# A helical minibinder against a Nannocystis virulence-associated protein

A phenylalanine on a target loop is the most distinctive residue of this site, and beside it lie strands rich in glycine and alanine. The target was a virulence-associated protein from Nannocystis, possibly a single domain of it, and the binder was an 84-residue, three-helix minibinder. All structures and outcomes here were predicted by a model, with no experimental check.

Target: MSTIISRDIVAHDLRSALHGKLDPAKLDEACRKICATSTSYSANGSVASFIFYLQFQVNITTSGGKSFNGKAGGASTPGGGALYGDVYTDNLDLLYRATHSFQFTGTPVYFSLVFFDGSSNVLGTFQSGAVSIVSGIGGGTGSWS

Starting binder: QRLRRLSRRELRRERRRELRRLNRKVMADDDEDLERDDRRIYRRFMEQVREEGRETGDYRAVFRELLREAMEEMREVLREFFAQ

Predicted starting complex, target first:
């Protein structure tokens, strides 16, 4: 439970980012999953921000864990850094198979990615304490390999 | 004088269109020239920061406000990713 405080903040920020944009039922379910999912996997990663274009990596560090690589459009401060945190999901194999897109939020206190399938259902999240000056919002596509 | 080529509202609309184009490339898995597109958008963004910062004397505050506006514009673009 390394990010108890940030999970409520992550859900609030996701709702703020997608309110009126994503189907309300899907948004409610996404926020519920973010707050309720208790299964986590240790992970690290990186972000590189060119302000409006960003690149992400998230590595699940347990034995046999896969790596996410994603690219995003966004609006964020420039910079980059290492991310240390956890991936939360109730179905790791589904996360690996079905991830199509993601939404990211960075603030001075945390960084998160929310992973979606091709129908905008939440598959899991990566949640990290802030390690760099990358602050912003955006979304993109990526996959696990 | 080049100060008034576009109004502030017009600059915001242009940036939103550019952000949308960049994100469509990302969604299509089209990596061609993403860094060049970013540099063009960034250059225009920073030109506005410099121009408005000269007027107010507070470049950091202008940067923060314009970035906040870009984040609002990005929220609108995100709708296209997730409203499929």
């Amino acid at each position: 439970m390394s990010t108890i405080i940030s999970r409520d903040i992550v859900a609030h920020d996701l709702r703020s980012a997608l309110h009126g944009k994503l189907d309300p039922a899907k948004l409610d379910e996404a926020c519920r999953k973010i707050c309720a999912t208790s299964t986590s996997y240790s992970a690290n990663g990186s972000v590189a921000s060119f302000i409006f274009y960003l690149q992400f990596q998230v590595n699940i560090t347990t034995s046999g864990g896969k790596s996410f690589n994603g690219k995003a459009g966004g609006a964020s401060t420039p910079g980059g850094g290492a991310l240390y945190g956890d991936v939360y999901t109730d179905n790791l194999d589904l996360l690996y198979r079905a991830t199509h897109s993601f939404q990211f939020t960075g603030t001075p206190v945390y960084f998160s990615l929310v992973f979606f399938d091709g129908s905008s259902n939440v598959l899991g999240t990566f949640q990290s304490g802030a390690v760099s000056i990358v602050s912003g919002i955006g979304g993109g596509t990526g996959s696990w390999s | 004088q080049r100060l008034r080529r576009l109004s502030r509202r017009e600059l915001r609309r242009e940036r939103r269109r550019e952000l949308r184009r960049l994100n469509r490339k990302v969604m299509a898995d089209d990596d061609e020239d993403l860094e060049r597109d970013d540099r063009r958008i960034y250059r225009r963004f920073m030109e506005q920061v410099r121009e408005e910062g000269r007027e107010t004397g507070d470049y950091r505050a202008v940067f923060r406000e314009l970035l906040r506006e870009a984040m609002e514009e990005m929220r609108e673009v995100l709708r296209e990713f997730f409203a499929q």

Every replacement was made in the binder and compared with the baseline, the best design up to that point.

## The F52 loop and the surrounding interface

Trial 1, L19->K + I41->H + F82->Q, was far less likely to bind, by the model. Binder L19 and I41 had packed on target F52, and binder F82 on target L18, Q103 and F116. No reliable pose remained. Making both hydrophobic patches more polar was a plausible cause, though the replacements could not be separated.

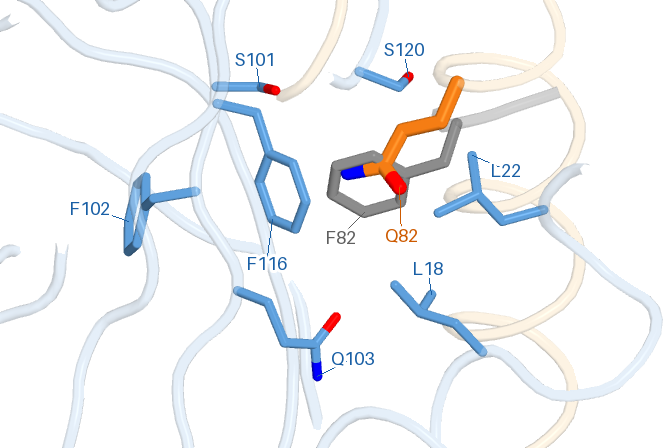
F82->Q near target L18, Q103 and F116, with the old side chain in gray, the new one in orange and target residues in blue. Here and below, any dashes link polar atoms that lie close in one sampled model; some don't hold up in repeat predictions, and the text doesn't count them.

Trial 2 combined L22->K + D31->E + M71->F, and the predicted chance of binding fell steeply. Binder L22 had touched target F52 and Y53, D31 had formed a salt bridge with target K71, and M71 had rested on target A75, G136 and I137. The model could not place this variant confidently. Glutamate preserved the charge, so the lysine beside aromatics and the rigid ring at 71 were the likelier suspects.

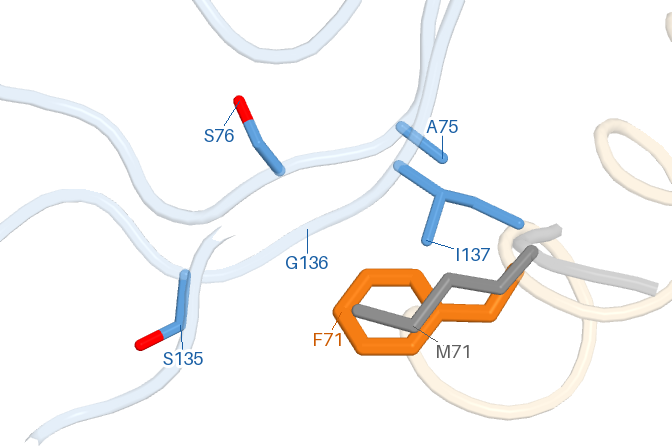
M71->F beside target A75, G136 and I137.

With M27->T + M71->L + R75->M, trial 3 came out less likely to bind. Binder T27 only grazed target T141, where methionine had packed. Binder L71 kept target A75 and I137 but lost G136, while M75 retained the arginine's contacts with target A17 and I137. Nearby, binder L67 lost target S76 and T77, and M74 lost I137, although F81 gained T141. The shorter, branched side chains may have fitted this flat surface less well.

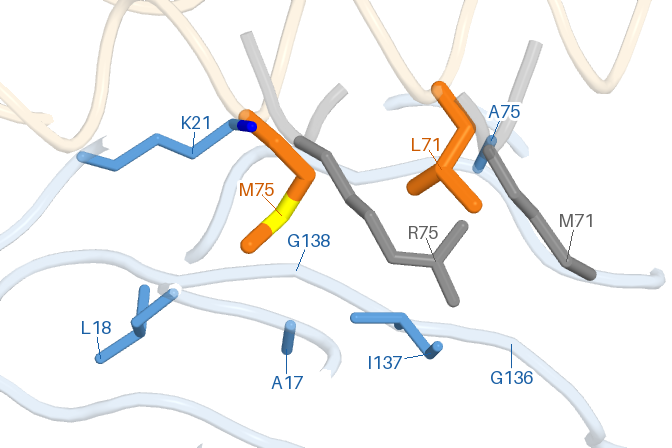
R75->M and M71->L with target A17, A75, G136 and I137.

Trial 4 made M27->Q + D31->W + Y42->L + R79->W, which the model judged much less likely to bind. The original residues had contacted target T141, K71, the I51/F52 pair and K21, respectively, and no dependable pose replaced that arrangement. Tryptophan at 31 could not form the salt bridge, which was one possible reason.

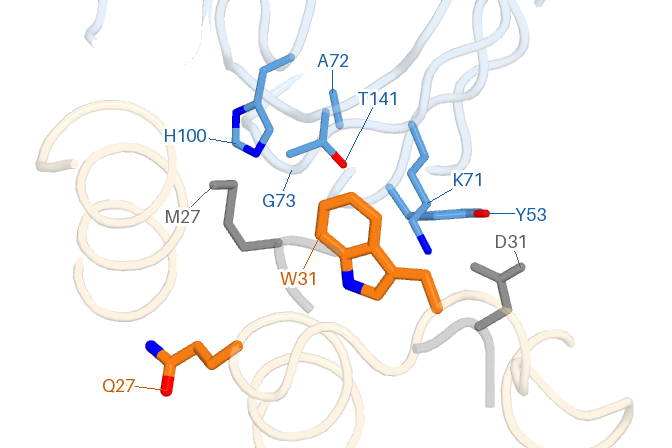
D31->W and M27->Q near target K71 and T141.

## The glycine-rich strands and their edge

V26->I, in trial 5, left the predicted chance of binding about the same. Like valine, this helix 1 isoleucine packed on target K71, A72 and G140 and made a backbone hydrogen bond to T141. Its extra carbon also reached target Y53, without a clear benefit, so it was not kept here.

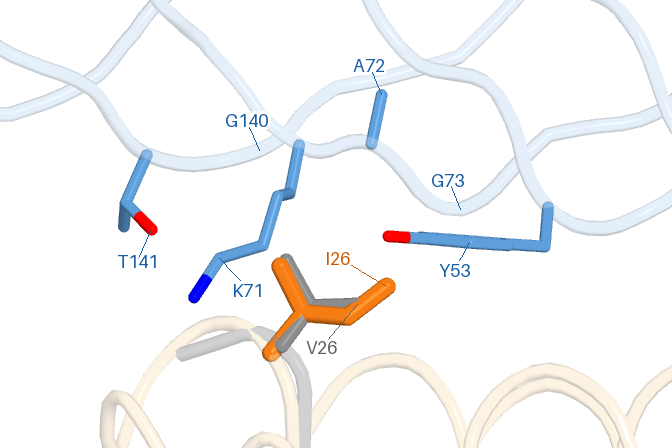
V26->I among target Y53, K71, A72 and G140.

Trial 6, D38->E + L67->K + M74->F + L78->K, made binding far less likely in the model. Binder D38 had hydrogen-bonded to the backbone of target F52 and Y53. On helix 3, L67 had covered target A75 through T77, M74 had lain on G73, G74, I137 and G138, and L78 on L18 and G138. No trustworthy pose emerged. Glycines leave the backbone exposed as a flat floor, which may have accommodated the new ring and charges poorly.

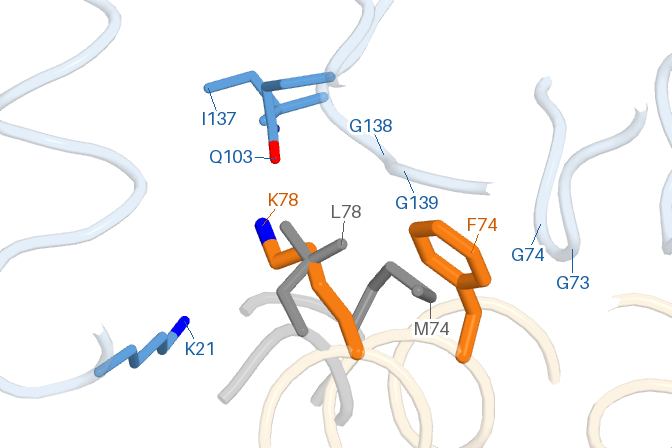
M74->F and L78->K over target G73, G74, I137 and G138.

Trial 7 tested L19->Y alone, and predicted binding became far less likely. The helix 1 leucine had packed on target F52, whereas the tyrosine variant had no convincing pose. An aromatic partner might seem natural for phenylalanine, but this position appeared to need a compact aliphatic side chain. That reading also fitted the lysine of trial 1.

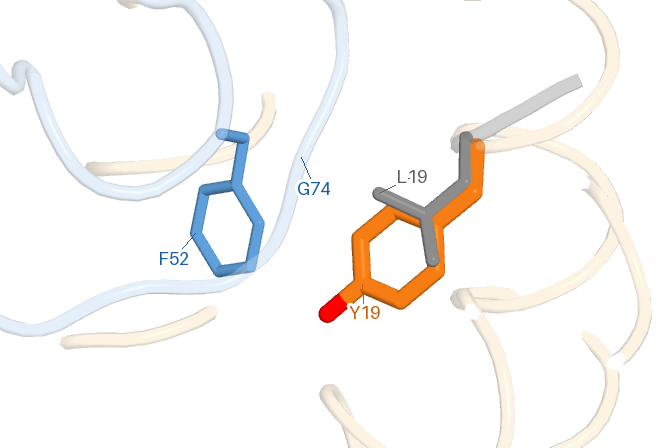
L19->Y beside target F52 and G74.

## Helix 2 and the target's F50 to Y53 segment

After Y42->M in trial 8, the design was about as likely to bind as before, by the model. Methionine packed on target I51 and F52 just as tyrosine had, suggesting that neither the ring nor its hydroxyl was needed. The baseline stayed unchanged.

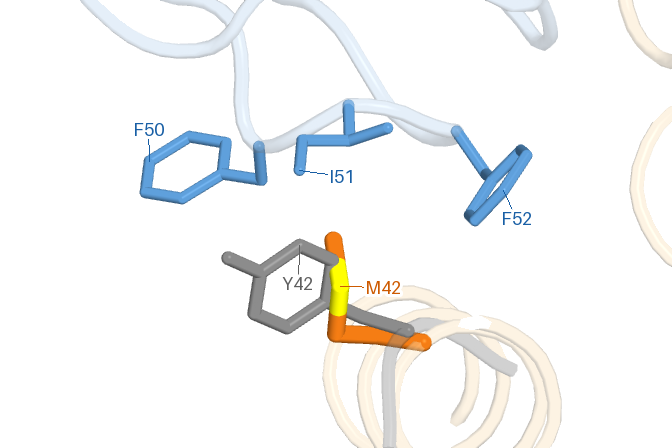
Y42->M next to target F50, I51 and F52.

Trial 9, D38->N, gave a design the model found more likely to bind. Aspartate had packed on target F50 and Y53 and hydrogen-bonded to the backbone of F52 and Y53. Asparagine kept these contacts, adding a hydrogen bond to the F50 backbone and packing on F52. An amide can both donate and accept hydrogen bonds, and it costs less to bury than a carboxylate, which probably suited exposed backbone among aromatics. This became the baseline.

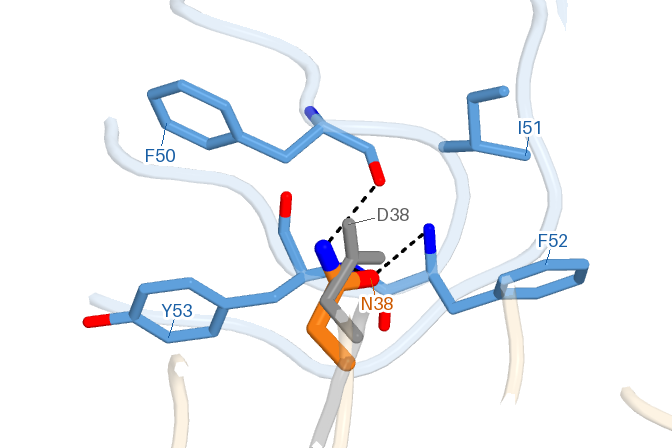
D38->N against target F50, F52 and Y53.

Trial 10 added V26->I + Y42->E + M71->Q, and the modelled likelihood of binding rose. Binder I26 again reached target Y53. Binder E42 kept target I51 but gave up F52, and binder L22 also lost its packing on F52. Binder Q71 no longer touched target G136, but stayed on A75 and I137 and gained a hydrogen bond to the A75 backbone. That bond was an attractive explanation, especially as I26 had been neutral alone, but glutamine was never tested separately. All three were carried forward.

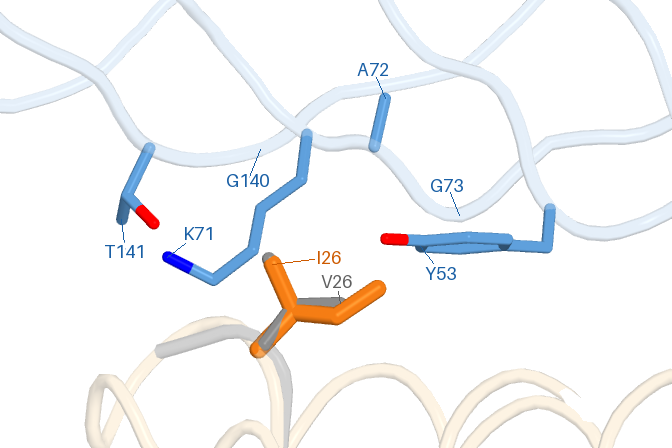
V26->I with target Y53, K71, A72 and G140.

N23->F + I26->L + N38->F + Q71->A made up trial 11, which was less likely to bind, by the model. Binder F23 added target G139 to the asparagine's contact with G73, while L26 lost target Y53 and the backbone bond to T141. Binder F38 packed on target F52, Y53 and G73 without asparagine's hydrogen bonds. Binder A71 lost its own hydrogen bond and scarcely reached target A75 and I137. Packing shifted elsewhere too, but the added hydrophobic contact apparently did not repay the lost polar interactions.

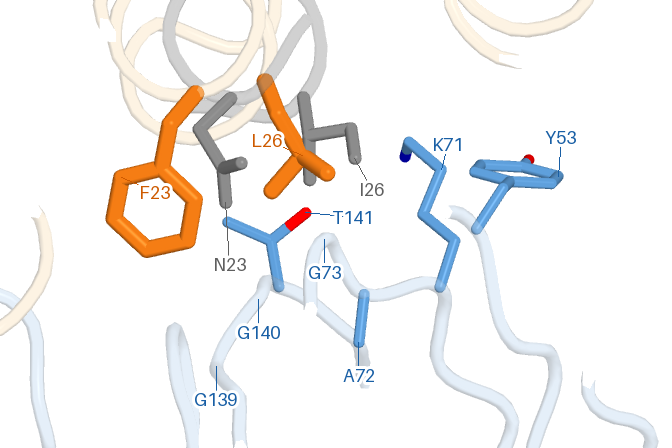
I26->L and N23->F near target K71, G73, G139 and G140.

## The periphery and the end of helix 3

Trial 12, R16->L, made no real difference to the predicted chance of binding. Neither side chain at this helix 1 position made lasting contact with the target, and the replacement was not retained.

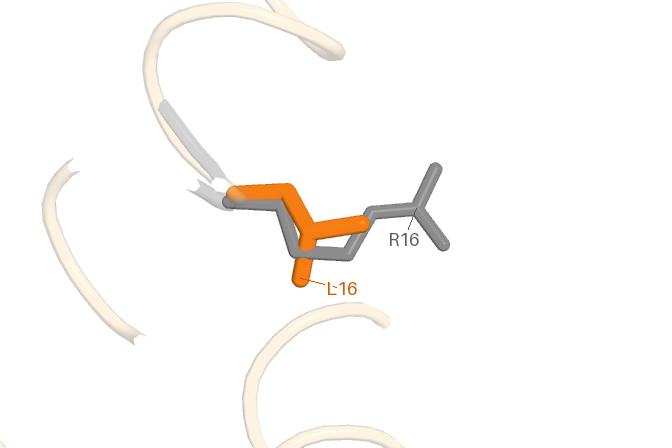
R16->L, with no target residue close enough to draw.

For trial 13, M27->F + E35->R + L78->K + A83->V, the model put binding as less likely. Binder F27 spread from target T141 onto G139 and G140, R35 added target F50 to Y53, and V83 touched target K21 as alanine had. Binder K78 kept the leucine's contact with target G138 and hydrogen-bonded to the backbone of G73 and G139, while binder M74 lost G138. These mostly richer contacts did not explain the decline. Burying lysine's charge may have cost more than its bonds returned, which would also fit trial 6.

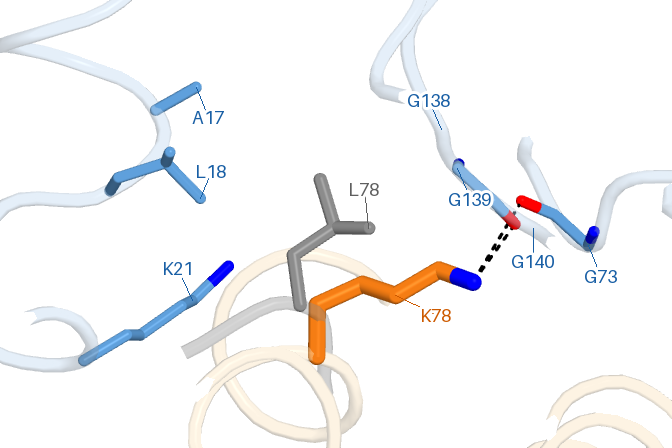
L78->K over target G73, G138 and G139.

Trial 14 brought N23->S + D33->G + E65->R + R75->L, and the design became more likely to bind in the model. Binder S23 gave up the contact with target G73, and positions 33 and 65 had no steady contact before or after. Binder R75 had touched only target I137 in this baseline, whereas L75 packed on both A17 and I137. Binder A70 also gained target F52, L78 gained A17, and R79 bonded to the G20 backbone, although F82 lost Q103. Leucine plausibly suited this nonpolar patch, but it was not isolated, and methionine there had been part of a poorer design in trial 3. All four replacements joined the baseline.

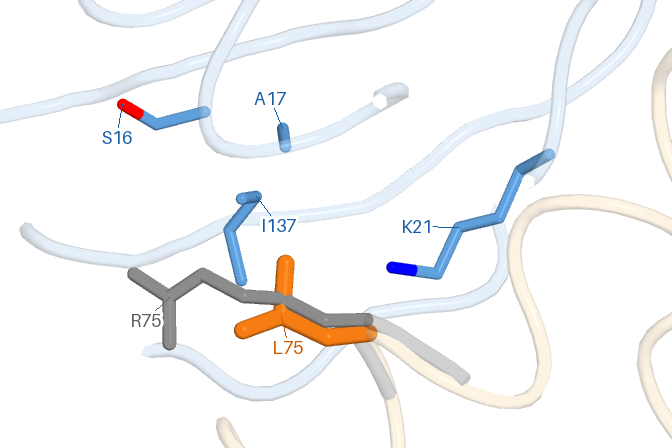
R75->L beside target A17 and I137.

In trial 15, L22->D + M27->F + L75->F + F82->L sharply lowered the predicted likelihood of binding. Binder D22 lost the leucine's faint contact with target F52, and F27 left target T141 to brush H100 and S101. Binder F75 held target I137 but traded A17 for K21. Binder L82 kept target L22 and F116 while losing L18 and S120, and binder F81 lost its backbone bond to target S101. More bulk at 75 and less at 82 may have unseated the end of helix 3.

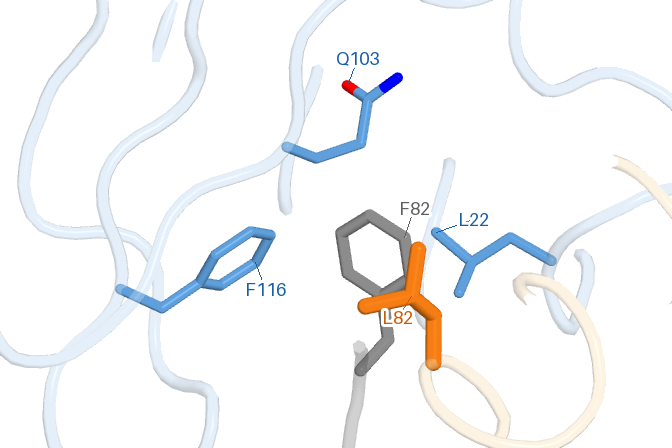
F82->L near target L22, Q103 and F116, with the old binder laid onto the new pose.

Trial 16, R15->Y + F81->T + Q84->Y, was much less likely to bind according to the model. Binder R15 had packed on target F52, but tyrosine made no steady contact. Binder F81 had covered target G139 and G140 and made a backbone bond to S101, whereas threonine only skimmed S101 and G140. Binder Y84 packed on target K21 and L22, where glutamine had hardly reached K21, and F82 gained target F102 and Q103. These gains seemingly could not offset the losses, including a flat ring well suited to the glycines.

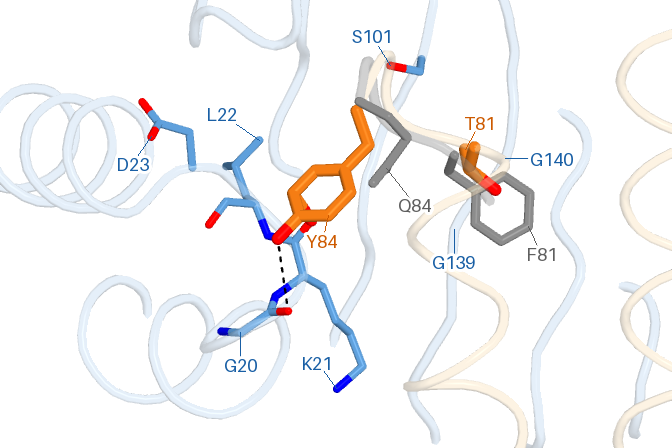
F81->T and Q84->Y with target K21, L22, S101, G139 and G140.

## The whole interface and what the target wants

The best design came from trial 14 and carried N23->S + V26->I + D33->G + D38->N + Y42->E + E65->R + M71->Q + R75->L. By the model, it was far more likely to bind than the start, and its interface was confidently predicted.

Final binder: QRLRRLSRRELRRERRRELRRLSRKIMADDDEGLERDNRRIERRFMEQVREEGRETGDYRAVFRRLLREAQEEMLEVLREFFAQ

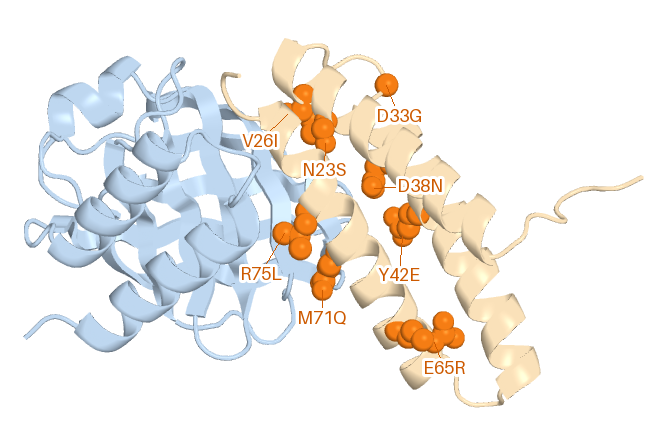
The final complex, with the target in pale blue, the binder in pale orange and side chains that differ from the start as orange spheres.

The predictions favored a mostly nonpolar cradle for target F52, built from binder L19, I41, F45 and A70 together with R15. Beside it they favored asparagine at binder position 38, bonding to the backbone of the target's F50 to Y53 segment. Position 26 accepted valine or isoleucine, and position 42 was permissive.

Across the strands, the preferred design kept binder M27 on target T141, D29 and D31 paired with target K71, and L67, M74, L78 and F81 on the flat, glycine-rich surface. It placed glutamine at 71 against the target A75 backbone, leucine at 75 on target A17 and I137, and phenylalanine at 82 on target L18 and F116. Support for these choices came from contacts and combined replacements, so it was less direct than for positions 19 and 38.

The clearest thing to avoid was tyrosine at binder position 19. More tentatively, the predictions disfavored lysine at 78, smaller side chains at 81 or 82, and giving up the amides at 38 and 71, even when a design gained contacts elsewhere.